The target is a 3'-5' exonuclease from Campylobacterota, or possibly one domain of it. Its binding site spans several helices and loops and presents a mix of aromatic, aliphatic, polar and charged side chains. The binder is a 93-residue minibinder.

Target sequence: MNKIEKLAQKLIKKSYPKEQFLGMLQTLFGMFEDPEIIYQTLIARGFPLEEKEGKVTLKTAKTPYRHQEYVVVDIETSGSKPEHSQVIELGAIKFRGDRIVDRFESFIYADEVPEYITKLTGIEQKHLDDAPSQKDVLRRFKEFLGDAVFVAHNVNFDYNFISSKLEQLGLGRLANRKICSIDLARKTIESERYGLEFLNEALGINTAVSHRAYADALTAYKIMQMALARVPKEIKSTEDLIAFSKRAKNRTKKSRPQKQAHKKEETSQKSAMGTK

Starting binder sequence: MSQLTKDMFKELAEKIHAIYGPTDPELIYLVDFMAESFDGDTKKADGLQLLEDFRFFLVQHLFQDTDETEENERIKQSFVARINEMIYKLEQE

This is the structural model for those sequences.
């Protein structure tokens, strides 16, 4: 369990007086580091800390999940590894309850994209030539994201890719709480498969948009809404929801997945390097 | 990219076709698309990235099922292992 997650687990259990919390930060991140700087860095990275009446709390631990802000994110990349590729398109939807409260979408400037990436994503070099820089888009995205819960379909890809690029650009890694819409869907929706394209068709979502990353973010948003409607009543806080999404599904014994023998017509043109 | 790597990918593609051809047109489209990319004059560096990205897509697609038999899981892992072998051999060139 990484240091941010360890810290989150402590704050889920209780709040701490500010001075005690700063001491915890020194123990966790370095005895010779200035703990006030660590504290402010965590906030800047989207860790949802709140200070009230001299105590530090995790906001997501006391926020009802229906009142929480979430940002559903999808990226398209020039490759699967951030070490030698970049984000080329970012789409995101901020919501609270049943309302979309804001949206974000941008292409990102890239010098050169491999031809097979262009064919897979439909994103041509001409779309990228006049786009804003990766640093500018990701800075604006960090502001858009704030300390909201980061949601994506296969969340670890998008979260870790963006976090790696932010670090490389000197903007700092993400520390937001996160939810995988695949994981939550597996707990709440009956389906053979949980990939984005499969669920889109199987659930009749039928998203039609002009931008690939935003279209996929919108599909993931709709899956998230369907999943939230099916969350058991005992789940209350945002942190309860996060824990619920990670718990293994209770099953008595294995049941074999039934393989479909259907021949299908050509599937939709949707294809991406990222989160599918 | 070496002819050895192209031949290894072709063999992998044939095995995937044999198992999933009747039932998984999305996987078959991806495999055929990637095989076409290997049949061109692909540069060595692009070949490494292409194999890494294919492995990523294959894993994303194949492991979305939740109730697989142990035999089906072993078959899926064998495809990943074969791609890892191709990457290793290409890196040694």
């Amino acid at each position: 369990m990484n240091k941010i997650e360890k810290l989150a687990q402590k704050l889920i259990k209780k709040s701490y007086p500010k001075e005690q919390f700063l001491g915890m930060l020194q123990t966790l991140f370095g005895m010779f580091e200035d703990p006030e700087i660590i504290y402010q860095t965590l906030i800047a990275r989207g860790f949802p800390l709140e200070e009230k009446e001299g105590k530090v709390t995790l906001k997501t631990a006391k926020t009802p999940y229906r009142h929480q802000e979430y940002v559903v994110v999808d990226i398209e990349t020039s490759g699967s590894k951030p070490e030698h590729s970049q984000v080329i398109e970012l789409g995101a939807i901020k919501f609270r309850g049943d309302r979309i409260v804001d949206r974000f979408e941008s292409f990102i400037y890239a010098d050169e994209v491999p031809e097979y990436i262009t064919k897979l994503t439909g994103i041509e070099q001409k779309h990228l030539d006049d786009a804003p820089s990766q640093k500018d888009v990701l800075r604006r995205f960090k502001e858009f994201l704030g300390d909201a819960v980061f949601v994506a379909h296969n969340v670890n890809f998008d979260y870790n890719f963006i976090s790696s690029k932010l670090e490389q650009l000197g903007l700092g890694r993400l520390a937001n709480r996160k939810i995988c819409s695949i994981d939550l869907a597996r707990k709440t929706i009956e389906s053979e498969r949980y990939g984005l394209e499969f669920l889109n068709e199987a659930l009749g979502i039928n998203t039609a948009v002009s931008h690939r990353a935003y279209a996929d973010a919108l599909t993931a948003y709709k899956i998230m809404q369907m999943a939230l409607a099916r969350v058991p009543k005992e789940i209350k806080s945002t942190e309860d929801l996060i824990a619920f999404s990670k718990r293994a599904k209770n099953r008595t014994k294995k049941s074999r997945p039934q393989k479909q023998a259907h021949k299908k017509e050509e599937t939709s043109q949707k294809s991406a390097m990222g989160t599918k | 990219m070496s002819q050895l790597t192209k031949d290894m990918f072709k063999e992998l593609a044939e095995k995937i076709h044999a198992i999933y051809g009747p039932t998984d047109p999305e996987l078959i489209y991806l495999v055929d698309f990637m095989a076409e990319s290997f049949d061109g004059d692909t540069k060595k560096a692009d070949g490494l990235q292409l194999l890494e990205d294919f492995r990523f897509f294959l894993v994303q697609h194949l492991f979305q099922d939740t109730d697989e038999t142990e035999e089906n899981e072993r078959i899926k892992q064998s495809f990943v292992a074969r791609i890892n072998e191709m990457i290793y051999k290409l890196e040694q060139e």

All structures and changes in binding described here are computed predictions, not measurements. Each design is built on and compared with the best one so far, the incumbent, which at first is the starting binder.

The first design puts arginine in place of both Gln49 and Phe57 on binder helix 3. Gln49 hydrogen-bonds to the target's Tyr116 and the backbone of its Ser78, while Phe57 rests against target Leu120 and Met273. Per the run, the pair appears to compromise predicted binding. The variant cannot be placed reliably. A charge beside hydrophobic residues may be costly, but the two substitutions' effects cannot be separated.

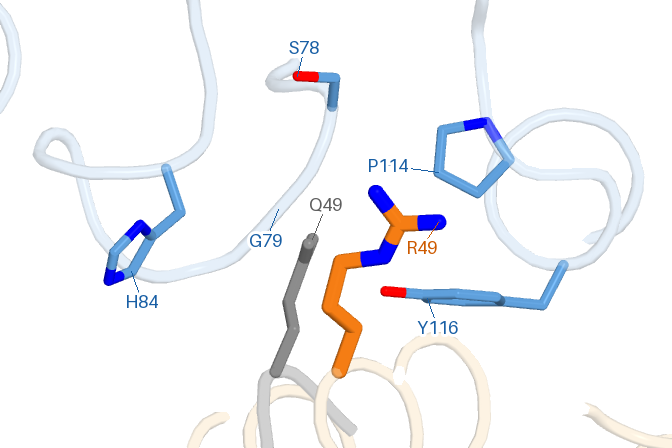
Arginine (orange) in place of binder Gln49 (gray), with target residues including Ser78, His84 and Tyr116 in blue. In every panel, a dashed line is a polar contact in that particular model; some don't hold up in repeat predictions, and the text doesn't count them.

Histidine is tried in place of Phe56, a helix 3 residue that lies against target Ser80 and Phe157. Per the model, this probably impairs recognition of the target. No dependable pose emerges, though a smaller, more polar ring is plausibly a poorer partner for Phe157.

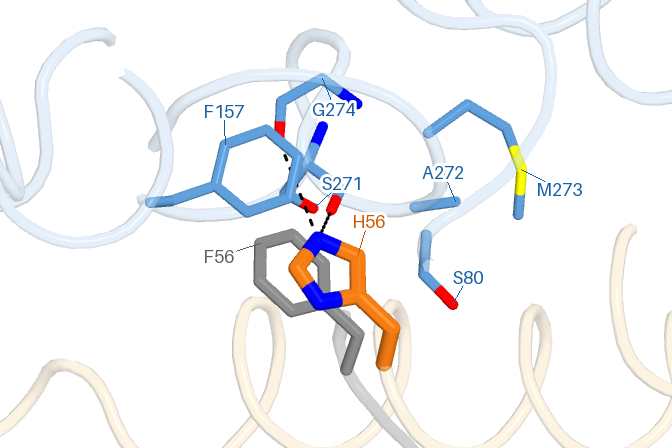
Histidine in place of binder Phe56, near target Ser80, Phe157 and Met273.

Threonine goes in place of both Pro22 and Asp53. Pro22, in a binder loop, has no steady target contact, while Asp53 on helix 3 hydrogen-bonds to target Ser80 and Tyr116. The variant's predicted grip on the target is looser than before. Its contacts are uncertain. Neutral threonine may fail to replace the carboxylate's hydrogen bonds, although losing the loop proline could also matter.

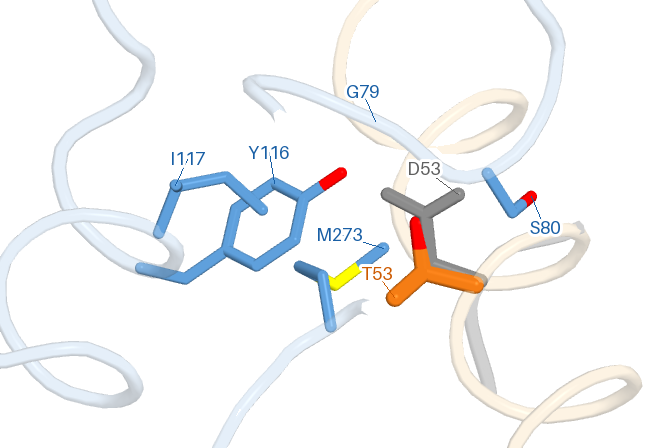
Threonine in place of binder Asp53, overlaid on the incumbent's pose beside target Gly79, Ser80 and Tyr116.

In the same binder loop, aspartate is tried in place of Pro22, together with glutamate in place of Asp24, which forms a salt bridge with target Arg193. The combination appears to compromise binding in the prediction. With the charge at position 24 preserved and no trustworthy pose, the contacts do not explain why.

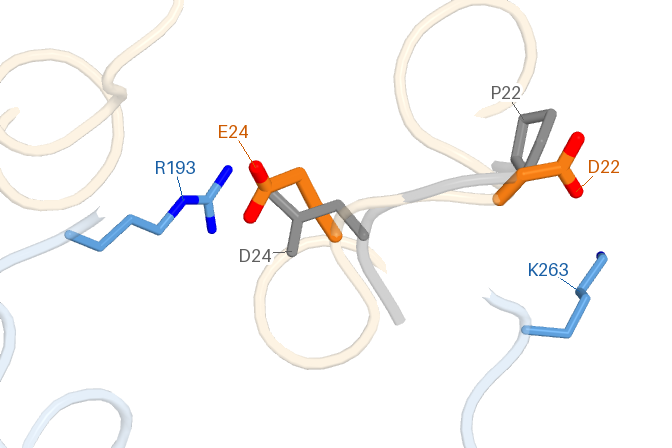
Aspartate in place of binder Pro22 and glutamate in place of Asp24, overlaid on the incumbent's pose with target Arg193 and Lys263.

The next design has threonine in place of Leu50, which leans from helix 3 onto target Tyr116. Per the model, recognition probably suffers. Where the threonine settles is unclear, but its hydroxyl may suit the aromatic ring less well than a purely nonpolar side chain does.

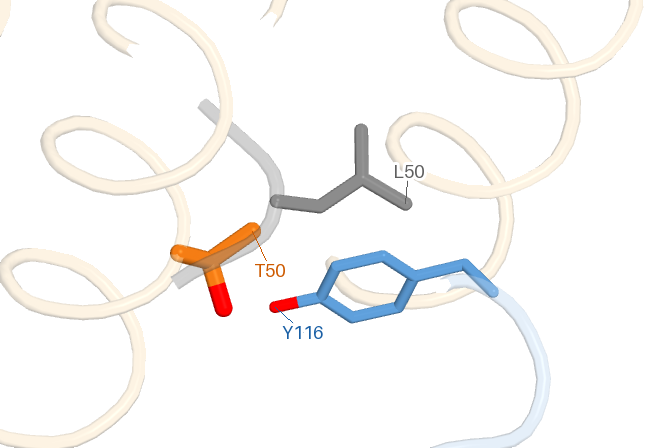
Threonine in place of binder Leu50, beside target Tyr116.

Arginine goes in place of Gln60, a helix 3 residue that hydrogen-bonds to target Asn154 and touches target Lys276. This variant's modelled grip is looser than the incumbent's. Its position is unresolved, so it is only an inference that a longer, positive side chain fits poorly near the asparagine and lysine.

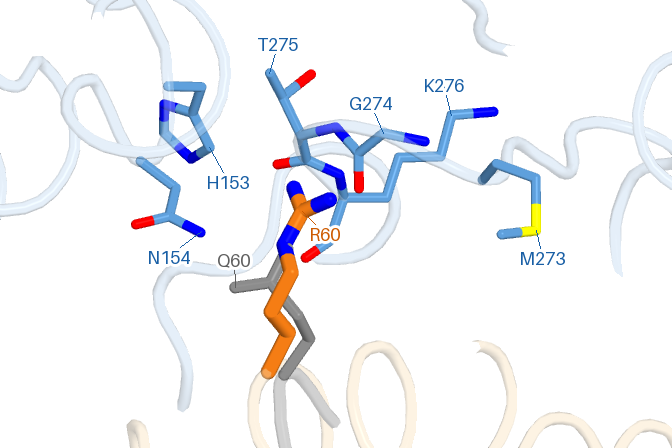
Arginine in place of binder Gln60, overlaid on the incumbent's pose near target His153, Asn154 and Lys276.

Tyrosine in place of Glu26 is paired with serine in place of Glu52. On helix 2, Glu26 sits near the like charge of target Glu197, and on helix 3, Glu52 hydrogen-bonds to target His84. Per the run, the pair appears to weaken predicted binding. No reliable structure shows why. Any relief from repulsion may be outweighed by tyrosine's bulk or by a lost hydrogen bond.

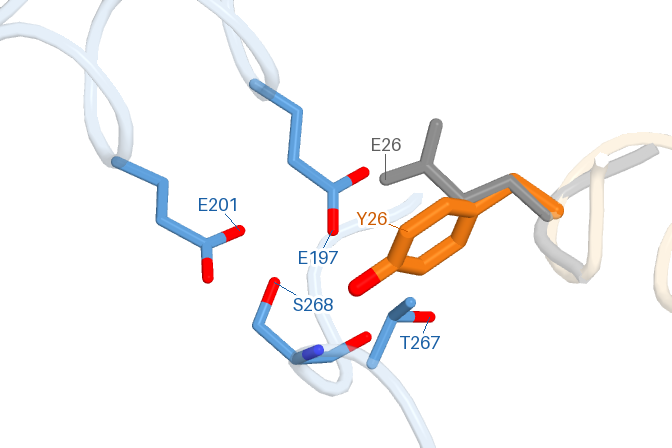
Tyrosine in place of binder Glu26, overlaid on the incumbent's pose near target Glu197 and Glu201.

Histidine is tried in place of binder Leu50, the neighbour of target Tyr116. Per the model, it probably impairs recognition, and the starting binder remains the incumbent. The pose is again uncertain, but histidine and threonine together suggest that polarity is unwelcome here.

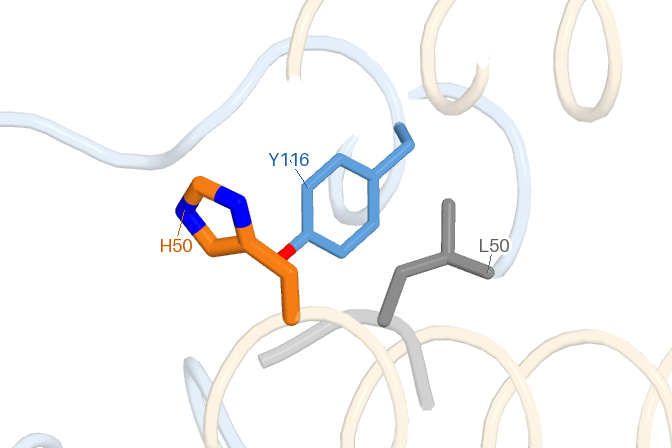
Histidine in place of binder Leu50, beside target Tyr116.

On helix 2, isoleucine goes in place of Phe33, which contacts target Tyr116, Lys119 and Leu120. The variant's predicted grip is far tighter than before, and it becomes the incumbent. Isoleucine touches the same residues, but the binder shifts. Its Tyr29 and Leu30 now reach target Leu120, and Tyr29 hydrogen-bonds to the backbone of target Lys119, while binder Gln49 loses its hydrogen bonds. The smaller hydrophobic side chain probably lets more of helix 2 settle against this target helix.

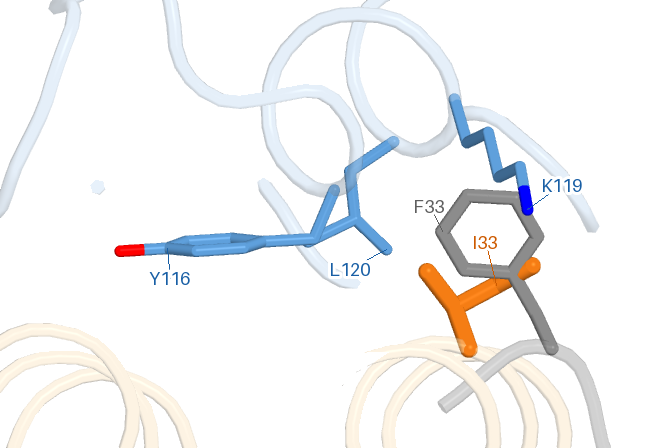
Isoleucine in place of binder Phe33, with target Tyr116, Lys119 and Leu120.

Serine in place of Glu52 is now tried alone. In the incumbent, this binder glutamate lies against target Lys81. The substitution appears neutral for computed binding and is not kept. The pose shifts and serine hydrogen-bonds to Lys81, perhaps an even trade. This hints that Tyr26 was the problem in the earlier pair, although the background differs.

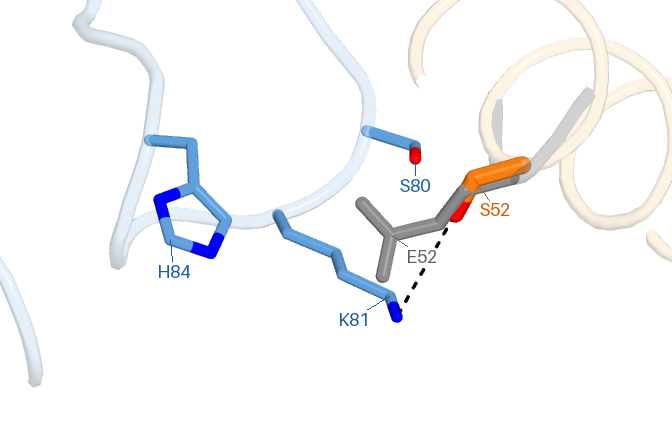
Serine in place of binder Glu52, with target Ser80, Lys81 and His84.

Asparagine goes in place of Asp65, a helix 3 residue that only grazes target Arg186 and Arg193. Per the model, it probably enhances recognition, and it is carried forward. In an adjusted pose, Asn65 rests against Arg193 and hydrogen-bonds to the backbone of target Gly195. An amide can donate hydrogen bonds as well as accept them, which may suit this target loop better than a loosely engaged charge.

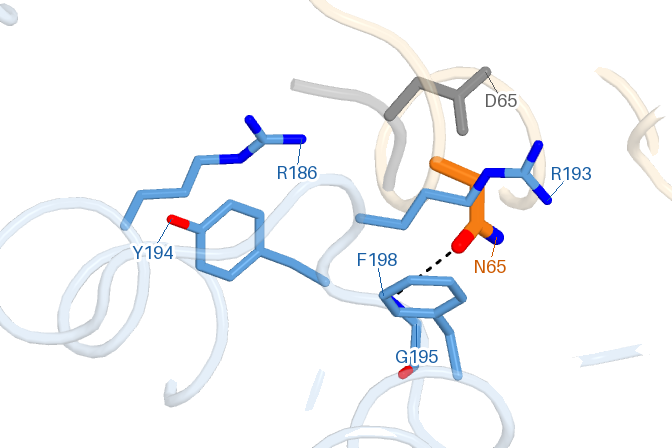
Asparagine in place of binder Asp65, near target Arg186, Arg193 and Gly195.

Two binder loop positions change together, with methionine in place of Asp41 and proline in place of Asp67. Asp41 has no lasting target contact, and Asp67 just brushes target Glu192. The variant's computed grip is tighter than before, making it the incumbent. Met41 meets target Tyr116 and Pro67 meets target Glu265. As the binder moves, its Glu36 loses a salt bridge to target Lys119, and its Gln64 backbone loses a hydrogen bond to target Arg186. The added packing may outweigh these losses, but neither substitution can be credited alone.

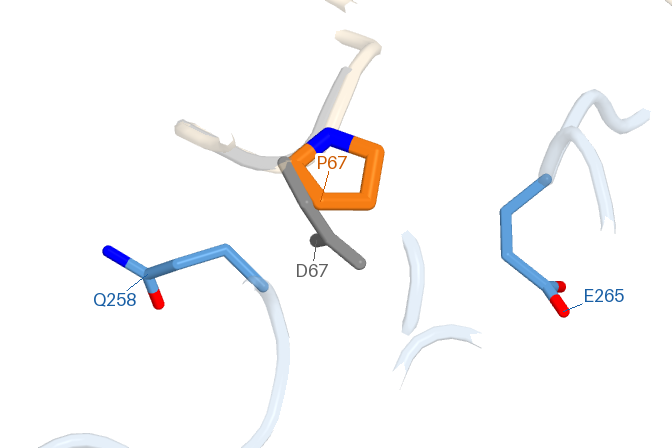
Proline in place of binder Asp67, with the previous binder overlaid on the new pose near target Gln258 and Glu265.

Serine is tried in place of Pro25, a helix 2 residue with no stable partner on the target. Per the run, predicted binding appears about the same, and the incumbent stays. Serine finds no partner either, which may explain the tolerance, although the pose shifts and binder Tyr29 loses its hydrogen bond to target Lys119.

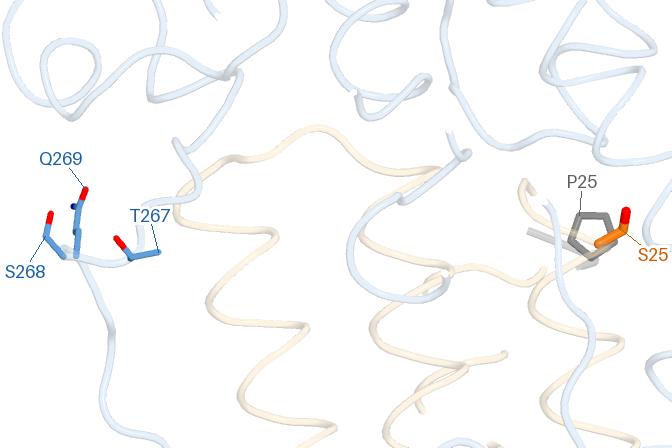
Serine in place of binder Pro25, with target Thr267, Ser268 and Gln269.

Arginine goes in place of Ser37, which sits on helix 2 against target Tyr116. Per the model, it probably impairs recognition severely. Arginine still touches Tyr116, but the binder is displaced. Its Asp24 loses the salt bridge to target Arg193, and its Glu26 leaves target Glu197. New contacts form from binder Gln49 to target His84, and from binder Phe63 to target Tyr194 and Gly195. The long, charged side chain probably cannot fit without upsetting the wider interface.

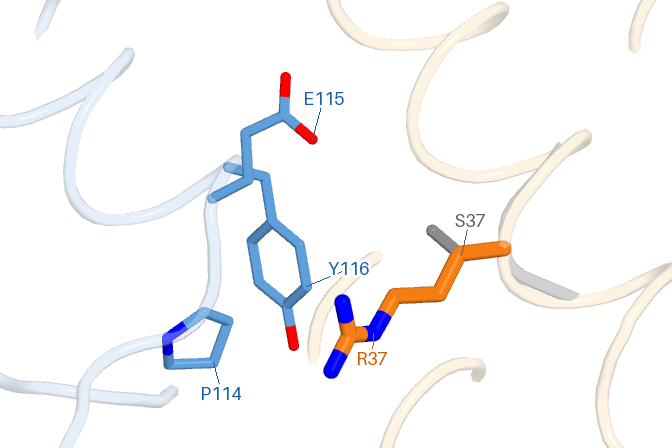
Arginine in place of binder Ser37, with the incumbent overlaid on the new pose near target Pro114, Glu115 and Tyr116.

Alanine is tried in place of binder Leu50, which still contacts target Tyr116. The variant's predicted grip is hardly tighter or looser than before, so leucine stays. Alanine keeps that contact in a shifted pose. Binder Phe57 also reaches Tyr116, and binder Gln49 regains its hydrogen bond to target Ser78, while Tyr29 loses its own to target Lys119. Nonpolar character may matter more than size here, though threonine and histidine were tested on a different background.

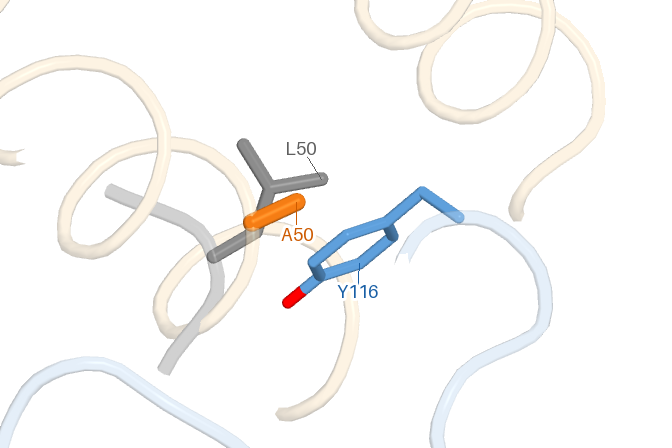
Alanine in place of binder Leu50, beside target Tyr116.

Leucine goes in place of Asp24, the binder loop residue salt-bridged to target Arg193. It appears neutral for predicted binding and is not adopted. With the pose altered, leucine lies against Arg193, binder Met34 reaches target Leu120, and binder Glu26 no longer presses on target Glu197. Nonpolar contact may compensate for the missing salt bridge.

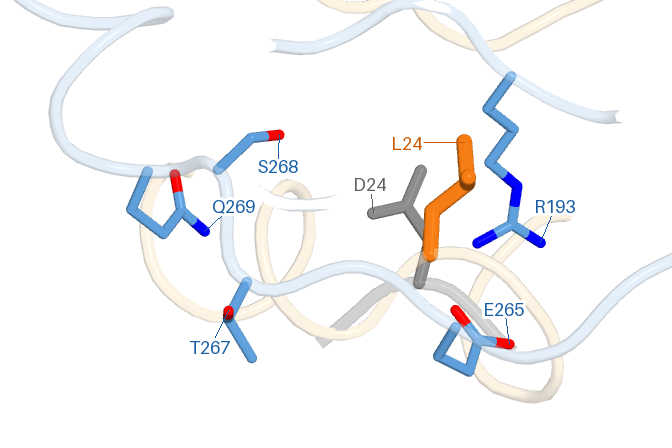
Leucine in place of binder Asp24, near target Arg193 and Glu265.

The best design overall carries isoleucine in place of Phe33, methionine in place of Asp41, asparagine in place of Asp65 and proline in place of Asp67. It is predicted to bind far better than the start, and its interface is modelled with confidence.

Final binder sequence: MSQLTKDMFKELAEKIHAIYGPTDPELIYLVDIMAESFDGMTKKADGLQLLEDFRFFLVQHLFQNTPETEENERIKQSFVARINEMIYKLEQE

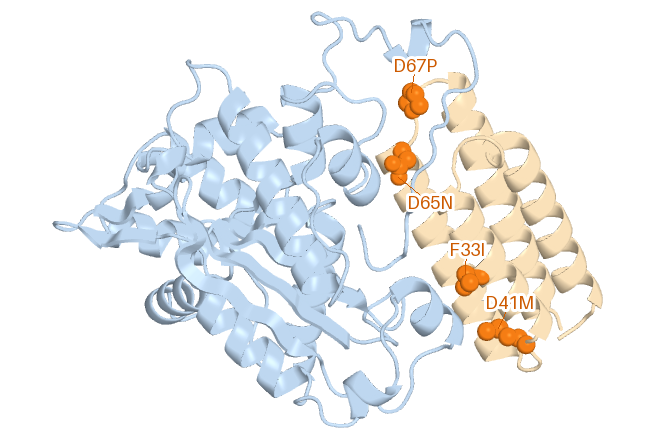
The final complex, with the target pale blue, the binder pale orange and the side chains that differ from the start as orange spheres.

The predictions favor a binder that covers target Tyr116 and Leu120 with well-fitted hydrophobic side chains. Isoleucine at binder position 33 gives the largest gain, alongside contacts from Leu30, Met34, Met41 and Phe57, with a small residue at 37 and a nonpolar one at 50. On helix 3, they favor keeping Phe56 against target Phe157, Gln60 over arginine, and probably Asp53 for its hydrogen bonds to target Ser80 and Tyr116. A neutral amide at binder position 65 suits the target loop around Gly195, and proline at 67 is favored together with Met41. Binder positions 24, 25 and 52 tolerate the single substitutions tried. The changes to avoid are a bulky, charged residue at 37, a return to phenylalanine at 33, and polar side chains at 50 or 56.